The target is a bacterial GTP pyrophosphokinase.

Target sequence: MNSSNPISLTSRFGDALVLANQLHAHQFRKGSPVPYISHLLGVTALVLEMGGNEDEAIAALLHDAVEDQGGMETLAIIESKFGQTVAALVMACSDSTTMPKPPWEQRKQKHLQKMRQVCLSVLKISLADTLHNARTIEIDLRRHGEEIWQKFNRGKSGIVWYYQSLWDIYQDRNPNAWSNELIEIIDDWRYGKL

Starting minibinder sequence: QIDKMDQKIVDALEDLAEELEGKEDAEEAAEAVASFIAYYKNGDDIDEEELKELFEILEDFFGDDDDNFDELKELLEEDDYDDYFGR

Predicted complex (target, then binder):
């Protein structure tokens, strides 16, 4: 292994911040007045804390950009501005959206199968995304109690199943301090011991 | 059993099934609706291309002027709270 140097962010990262904000300017976290960029910034911070390089950090900022209708135009913009590596990471973070969408459990089983095979860069972004969402749920649970599970169509059991299934993949493929935090949160959902 | 969003989709499909009982040349559309209901209600796996083909059958039959079909389309496009936190 080469000597370890601090991760260096260039003006490319600044350009990615601007683009992410422009693309998501009118979007909010589900059921909340919180601007969506809050989630993207949180995921990106986690990716950097995990030791991610600039391409991974840019991909984290933009990882939801392709999911919308017309996503291939956005992917072309990302490739033009940030290069093929970033575009490939963003595309790999994106699930294909069909119309009509299949049932939720089928979509999640497909996503889980994909996460078993993606490169470690995509897995890192996936873990950051999952952990950021888990922290949001955990805060909401601590503030409002078990009633929060009523907001989920699949309830507590469905959400625990999905997050546990993701954690099983992270633990198998690349365990780290962040996957350790994730399982502690999931265990709090199960047992209420945090 | 069946979650709240899937139940809303099933309810919309059942409204379409009832509508189809009174219509000429509706056999293929009725079969498509029944197949949709089975996938959402029973949790059957579905080939995404087959689901698209079933939807196209309904589009061809109902077109743009049917309130019940418009409701189904809106439900199938709606972001689910679980999807927002399940990525």
């Amino acid at each position: 292994m080469n000597s370890s140097n601090p991760i260096s962010l260039t003006s490319r990262f600044g350009d990615a911040l601007v683009l992410a904000n422009q693309l998501h300017a009118h979007q909010f976290r589900k059921g909340s007045p919180v601007p969506y960029i809050s989630h993207l910034l949180g995921v990106t911070a986690l990716v950097l804390e995990m030791g991610g390089n600039e391409d991974e950090a840019i991909a984290a900022l933009l990882h939801d950009a392709v999911e919308d209708q017309g996503g291939m135009e956005t992917l072309a913009i990302i490739e033009s501005k940030f290069g093929q590596t970033v575009a490939a990471l963003v595309m790999a973070c994106s699930d294909s959206t069909t119309m009509p969408k299949p049932p939720w459990e089928q979509r999640k089983q497909k996503h889980l199968q994909k996460m078993r095979q993606v490169c470690l860069s995509v897995l890192k972004i996936s873990l950051a995304d999952t952990l950021h969402n888990a922290r949001t749920i955990e805060i909401d649970l601590r503030r409002h109690g078990e009633e929060i599970w009523q907001k989920f169509n699949r309830g507590k059991s469905g959400i625990v199943w999905y997050y546990q299934s993701l954690w099983d993949i992270y633990q198998d493929r690349n365990p780290n301090a962040w996957s350790n935090e994730l399982i502690e949160i999931i265990d709090d959902w199960r047992y209420g011991k945090l | 059993q069946i979650d709240k969003m899937d139940q809303k989709i099933v309810d919309a499909l059942e409204d379409l099934a009832e509508e189809l009982e009174g219509k000429e040349d509706a056999e293929e559309a009725a079969e498509a609706v029944a197949s949709f209901i089975a996938y959402y209600k029973n949790g059957d796996d579905i080939d995404e291309e087959e689901l698209k083909e079933l939807f196209e059958i309904l589009e061809d039959f109902f077109g743009d002027d049917d309130d019940n079909f418009d409701e189904l389309k809106e439900l199938l496009e709606e972001d689910d709270y679980d999807d927002y936190f399940g990525r």

All structures and binding effects described here are predicted by computation, and none is measured in a laboratory.

What happens when the starting binder takes D79->N in a loop and Y84->F in helix 5?

Computed binding goes down. The substitutions remove a negative charge and a hydroxyl, but neither design has a reliable placement on the target, so contacts cannot explain the drop. The starting design remains the template, the best so far and the basis for the next variant.

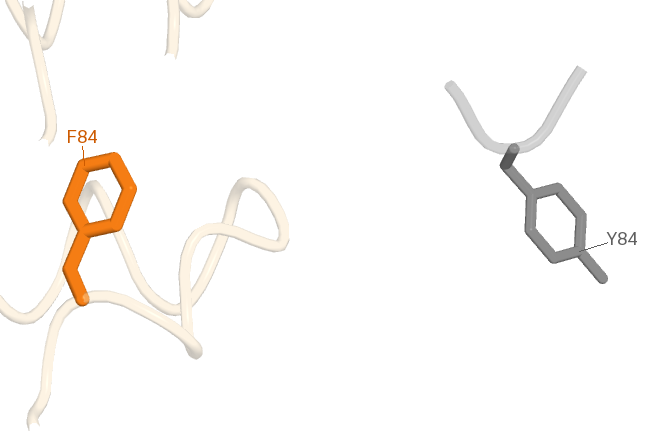
Y84->F is shown with no target residue near enough to draw; close-ups color the old side chain gray, the new one orange and target residues blue. Dashes in these pictures mark polar contacts in a single prediction; only those that persist from model to model count as bonds in the text.

How does the binder respond to L76->W in helix 4 together with R87->Y at its C-terminus?

Computed binding goes up, and this variant becomes the template. The binder now has a definite position, with W76 resting on target P100 and Y87 grazing target S32. A broad aromatic ring suits proline's nonpolar surface, which may help, although the substitutions are not tested apart.

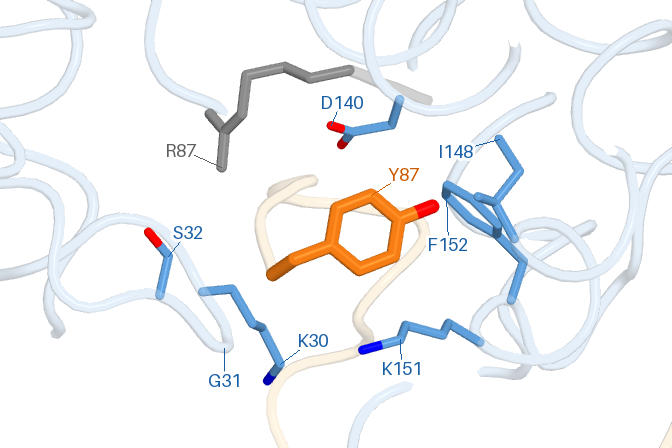
R87->Y is shown near target K30, S32, D140 and F152.

What follows from E77->Q in helix 4 and G86->A in the terminal loop?

The pair sends computed binding down and is discarded. In the template, E77 lies against target M99, while G86 brushes target R29, K30 and S32. The variant has no dependable pose. An added methyl might crowd the tail, but the lost charge at 77 could also matter.

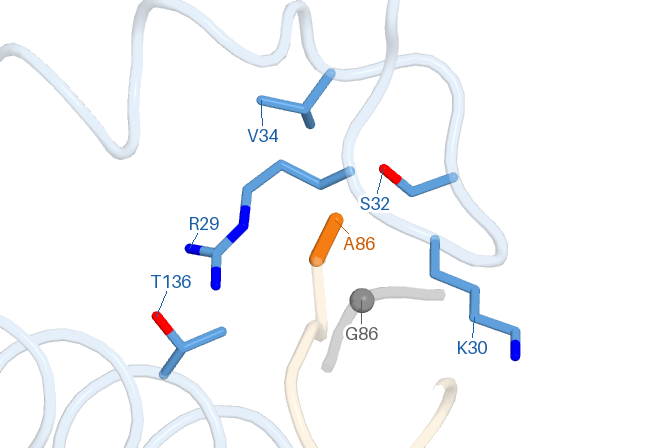
G86->A is shown with target R29, K30, S32, V34 and T136.

What is the effect of I46->L, in the loop before helix 3?

Computed binding goes down, so isoleucine stays. I46 presses on target P103 and hydrogen bonds through its backbone to target Q106; with leucine, the binder's placement becomes uncertain. The two side chains are isomers, which suggests that branching close to the backbone matters for the fit or the loop's shape.

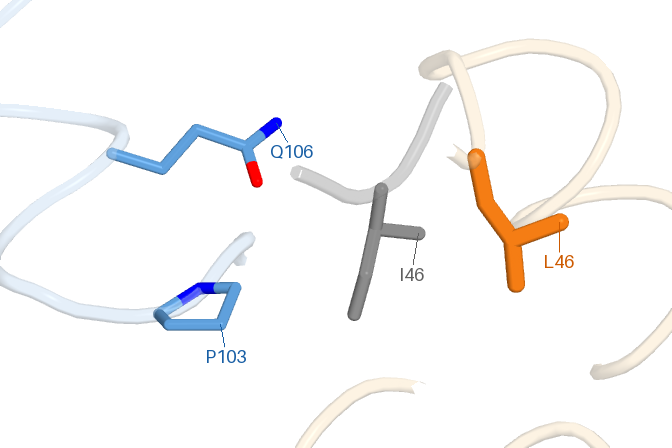
I46->L is shown in the template's pose beside target P103 and Q106.

How does a variant with K8->H in helix 1 and Y40->V in helix 2 fare?

Down goes computed binding, and neither substitution is kept. The template's K8 only skims target N153, whereas Y40 sits against target P103. The variant cannot be placed reliably. Valine may be too short to cover the proline, though histidine's share in the loss is unknown.

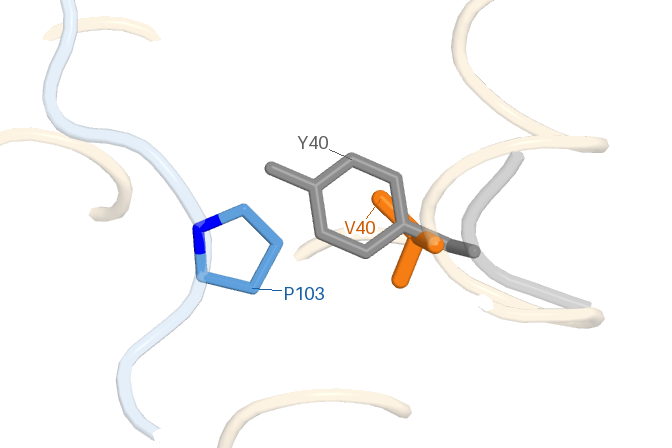
Y40->V is shown in the template's pose beside target P103.

What comes of E48->Q in helix 3 combined with D82->E in helix 5?

Computed binding goes down sharply, leaving the template unchanged. E48 contacts target T98 and P102 and forms a salt bridge with target K110. D82 nestles among target W104, F152, R154 and I159, hydrogen bonds to the backbone of target N153 and R154, and pairs with R154's charge. No clear pose survives. Glutamine cannot form a salt bridge, and glutamate may overreach a snug site; either could be responsible.

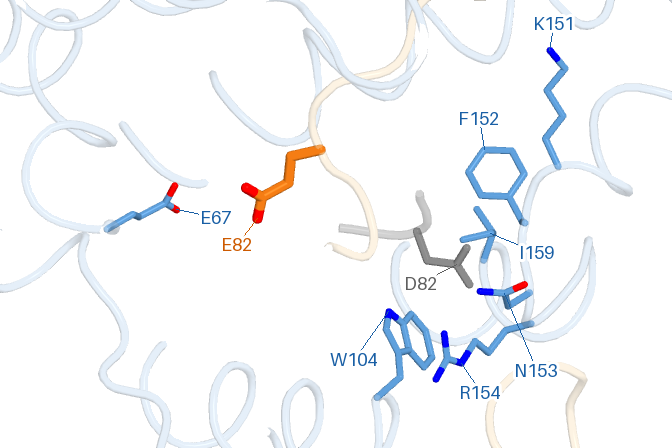
D82->E is shown in the template's pose among target W104, F152, N153, R154 and I159.

Where does computed binding go with the loop substitutions D79->W and G86->Y?

It goes a long way down, and both are dropped. D79 lies against target K30 and hydrogen bonds to it through the backbone, while G86 lightly touches the same target loop. With two bulky rings in their place, the pose is unresolved, perhaps because there is too little room or because an acid beside lysine is lost.

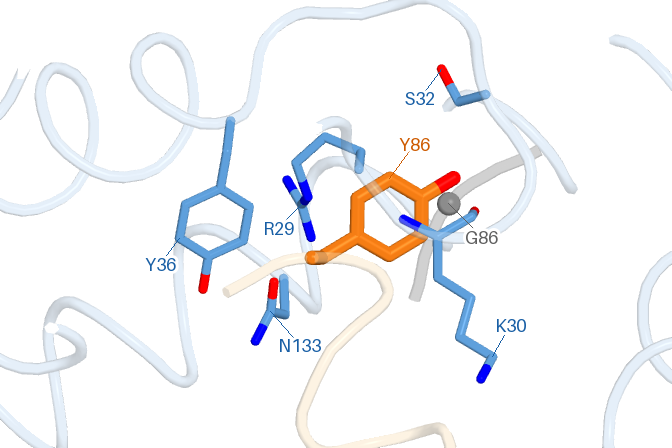
G86->Y is shown in the template's pose near target R29, K30, S32 and Y36.

What do F55->Y in helix 3 and E77->A in helix 4 do?

Computed binding goes up substantially, giving a new template. F55 contacts only target P100, but Y55 covers target M99 as well, and A77 keeps glutamate's contact with M99. Binder W76 also reaches M99 and gains a backbone-to-backbone hydrogen bond with target K101, while binder D80 gains a salt bridge with target R107. Binder M5 and D82 lose some contacts around target F152 to R154. Better coverage of the nonpolar M99 and P100 patch plausibly outweighs this, though neither substitution can be credited alone.

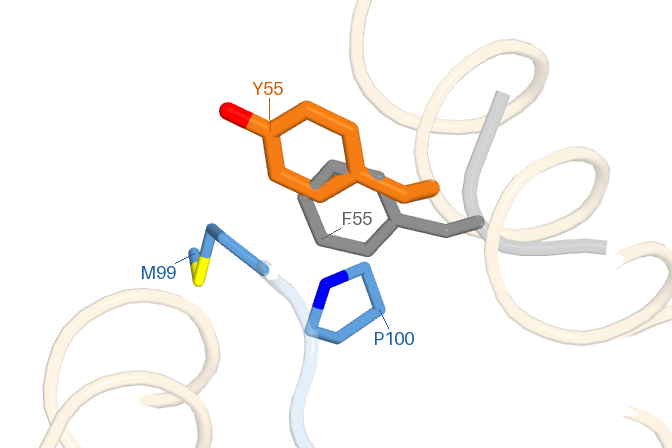
F55->Y is shown with target M99 and P100.

How do D45->N, in the loop before helix 3, and D83->H, in helix 5, affect the binder?

They bring computed binding down and are not retained. Position 45 grazes target Q106 either way. H83 meets target N133, where D83 has no consistent partner, but binder A77 leaves target M99 and binder Y87 leaves target H144. Removing two acids may also weaken attraction to this lysine- and arginine-rich site.

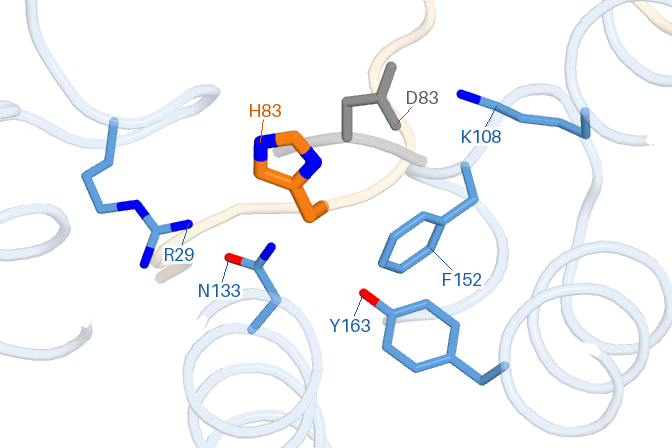
D83->H is shown with target R29, K108, N133, F152 and Y163.

What results from E78->A, in the loop after helix 4?

Computed binding goes down, so glutamate remains. E78 just brushes target K101, whereas A78 makes a backbone hydrogen bond to it, and binder Q1, D3 and D6 gain contacts with target R154 or W104. However, binder I46 loses its hold on target P103 and Q106, and binder M5 leaves target N153. Those losses, or the missing charge near lysine, may outweigh the gains.

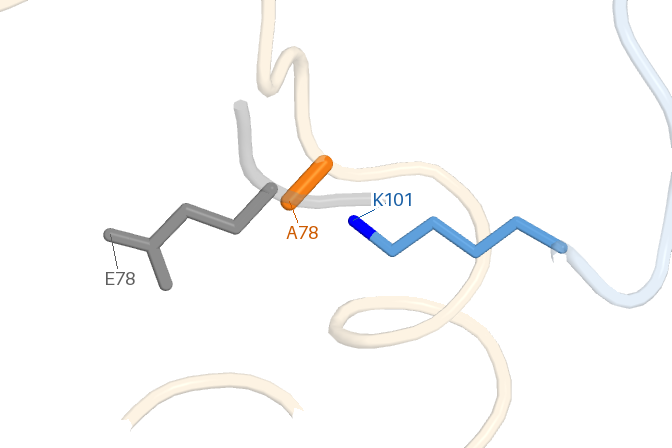
E78->A is shown beside target K101.

What happens with L51->F in helix 3 and Y87->E at the C-terminus?

There is a large move down in computed binding, and the template stands. L51 rests on target P100 and Y87 on target H144, while the variant has no trustworthy pose. Phenylalanine may be too bulky for the proline patch, or glutamate may be repelled by nearby target acids.

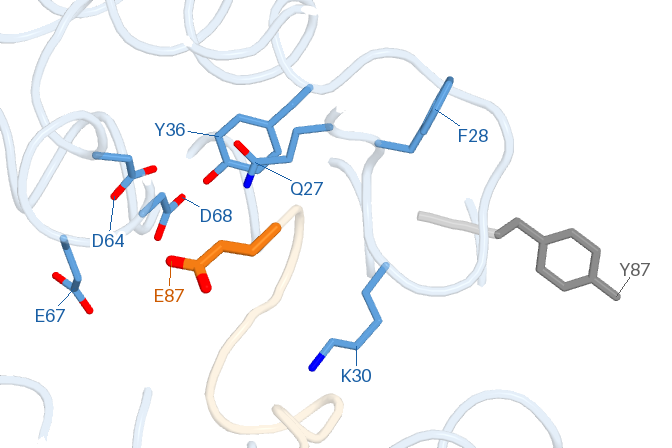
Y87->E is shown in the template's pose near target Y36, D64, E67 and D68.

How does the design take Y40->M in helix 2 alongside G86->S in the terminal loop?

Computed binding goes far down, and the pair is set aside. The template has Y40 on target P103 and G86 lightly touching target S32, T136, D140 and K151; the variant's placement is uncertain. Methionine lacks a flat face to lay against proline, and serine restricts the backbone more than glycine does. Either could contribute.

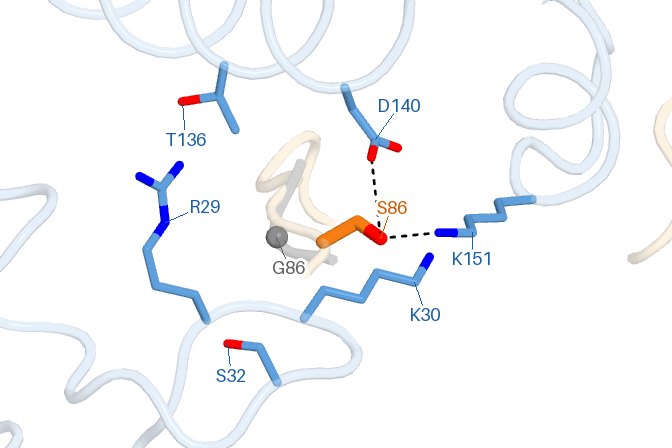
G86->S is shown with target S32, T136, D140 and K151.

What is the outcome of A77->G and E78->V, where helix 4 runs into a loop?

Computed binding goes down steeply, so neither carries forward. A77 touches target M99 and E78 skims target K101, but the variant finds no settled position. Glycine removes the methyl group and may loosen the helix. Valine, like alanine before it, removes the negative charge at 78.

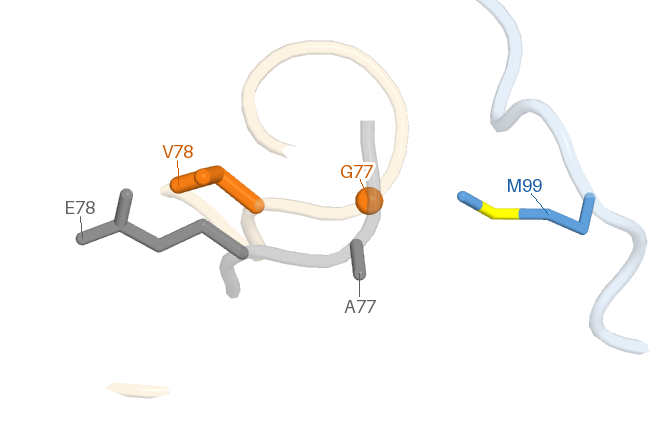
A77->G and E78->V are shown with target M99.

What does pairing L51->Q in helix 3 with Y84->R in helix 5 do?

It drives computed binding far down, and the template is unchanged. L51 lies on target P100, and Y84 on target K30 and G31. The variant has no reliable pose. Glutamine puts a polar group against proline, and arginine brings a positive charge toward lysine, so both are plausible mismatches.

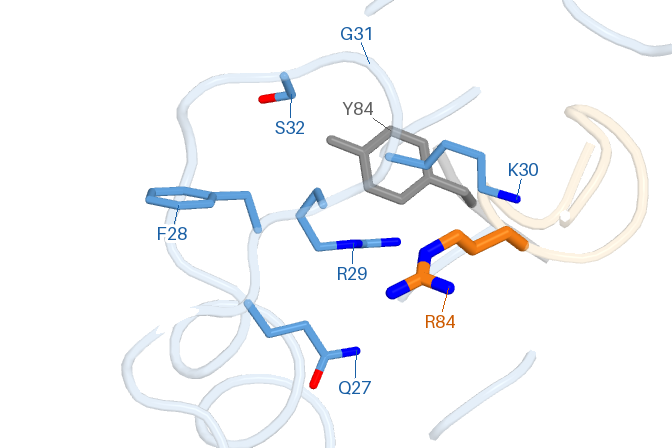
Y84->R is shown in the template's pose near target R29, K30 and G31.

How does D80->T, in the loop before helix 5, change things?

Computed binding goes up, and T80 joins the template. D80 contacts target W104 and forms a salt bridge with target R107, whereas T80 only grazes target K30 and N153. The pose shifts: binder Y81 hydrogen bonds to target K151, and binder D82 gains a backbone hydrogen bond to W104 and contact with target F152. D82 loses a salt bridge with target K108, and binder Y87 leaves target H144. The benefit seems indirect, perhaps from a better seating of helix 5.

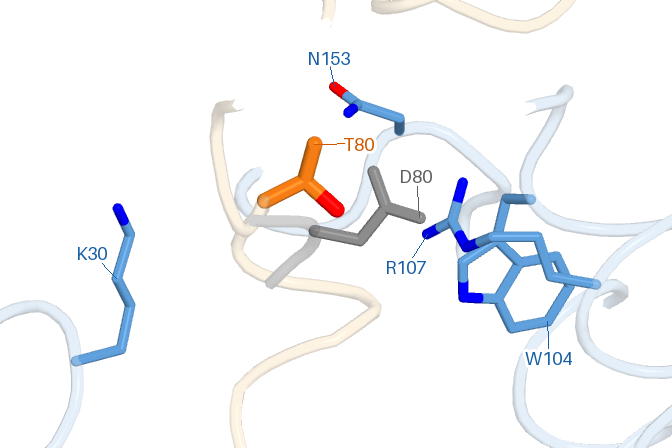
D80->T is shown with target K30, W104, R107 and N153.

What follows from D3->N, in the N-terminal loop?

Computed binding goes down, and aspartate is kept. D3 contacts target N153 and R154, but N3 reaches only R154. The pose moves, bringing binder D6 near the like-charged target E105 and breaking the hydrogen bonds from binder Y81 to target K151 and binder D82 to target W104. Binder Y84 also leaves target R29. A new backbone bond from binder A77 to target K101 apparently does not compensate. The charge beside R154 probably helps position the binder.

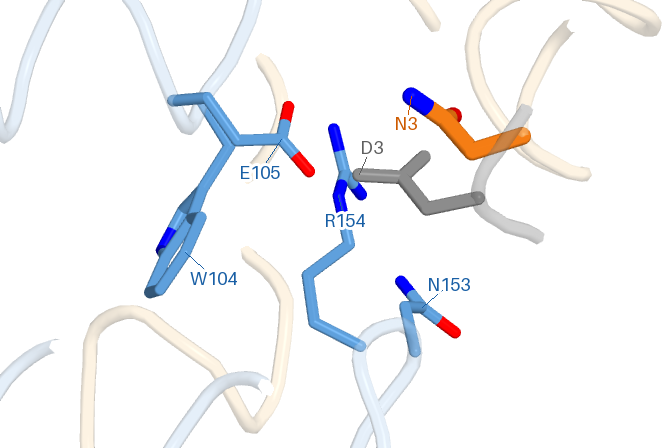
D3->N is shown with target W104, E105, N153 and R154.

What do M5->W in helix 1 and Y87->R at the C-terminus bring?

They move computed binding up, and both are adopted. M5 only brushes target N153, while the broader W5 rests against it. Y87 grazes target Y36 and D64, whereas R87 forms a salt bridge with D64. Binder D82 adds a hydrogen bond to N153. Both new contacts are chemically sensible, but their contributions cannot be separated. Arginine's return suggests that the earlier gain may have owed more to W76 than to Y87, or that the tail's surroundings have changed.

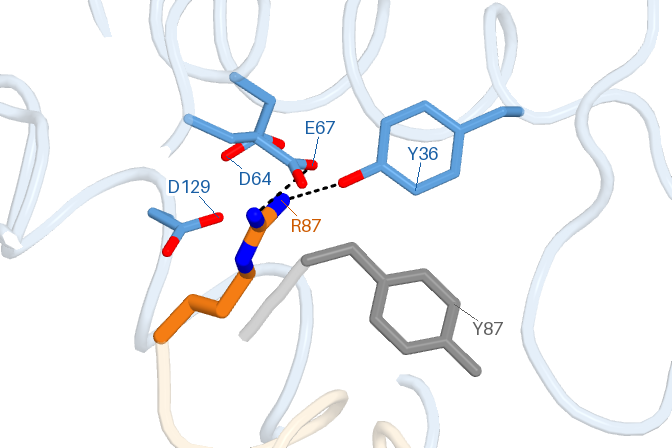
Y87->R is shown with target Y36, D64, E67 and D129.

That variant is the best overall, with computed binding far above the start and a confidently predicted interface. It carries M5->W, F55->Y, L76->W, E77->A and D80->T.

Final sequence: QIDKWDQKIVDALEDLAEELEGKEDAEEAAEAVASFIAYYKNGDDIDEEELKELYEILEDFFGDDDDNFDELKELWAEDTYDDYFGR

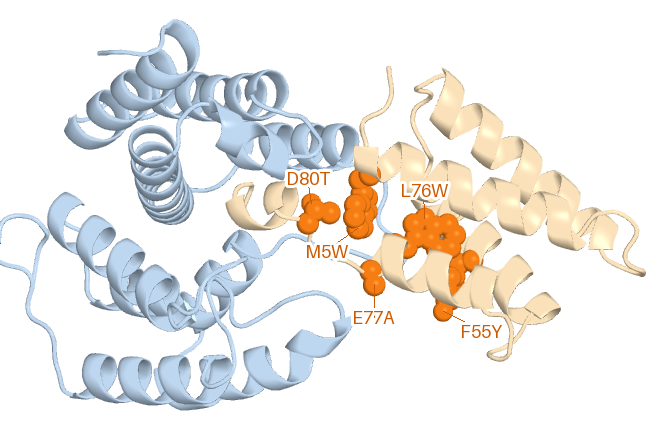
The final complex shows the target in pale blue, the binder in pale orange and side chains that differ from the start as orange spheres.

The predictions favor nonpolar cover for the target's M99 to P103 loop: aromatic rings at binder positions 40, 55 and 76, isoleucine at 46, leucine at 51 and a small alanine at 77. Around this patch they favor acids facing the target's positive charges, with binder D3 at R154, E48 at K110, E78 at K30, D79 at K101, and D83 at K101 and R107. Position 80 is an exception, doing better with threonine.

Helix 5 and the tail carry much of the rest. Binder D82 fits a short acid against target W104, F152 and N153, with binder W5 also on N153. Aromatic binder residues Y81, Y84 and F85 cover target K151, K30 and F152. Binder G86 hydrogen bonds through its backbone to target K108 and Y162, and binder R87 pairs with target D64.

The clearest substitutions to avoid, each lowering computed binding on its own, are I46->L, E78->A and D3->N. The predictions also disfavor replacing binder Y40, E48, L51 or Y84, lengthening D82, or adding a side chain at 86, although that evidence comes only from paired substitutions.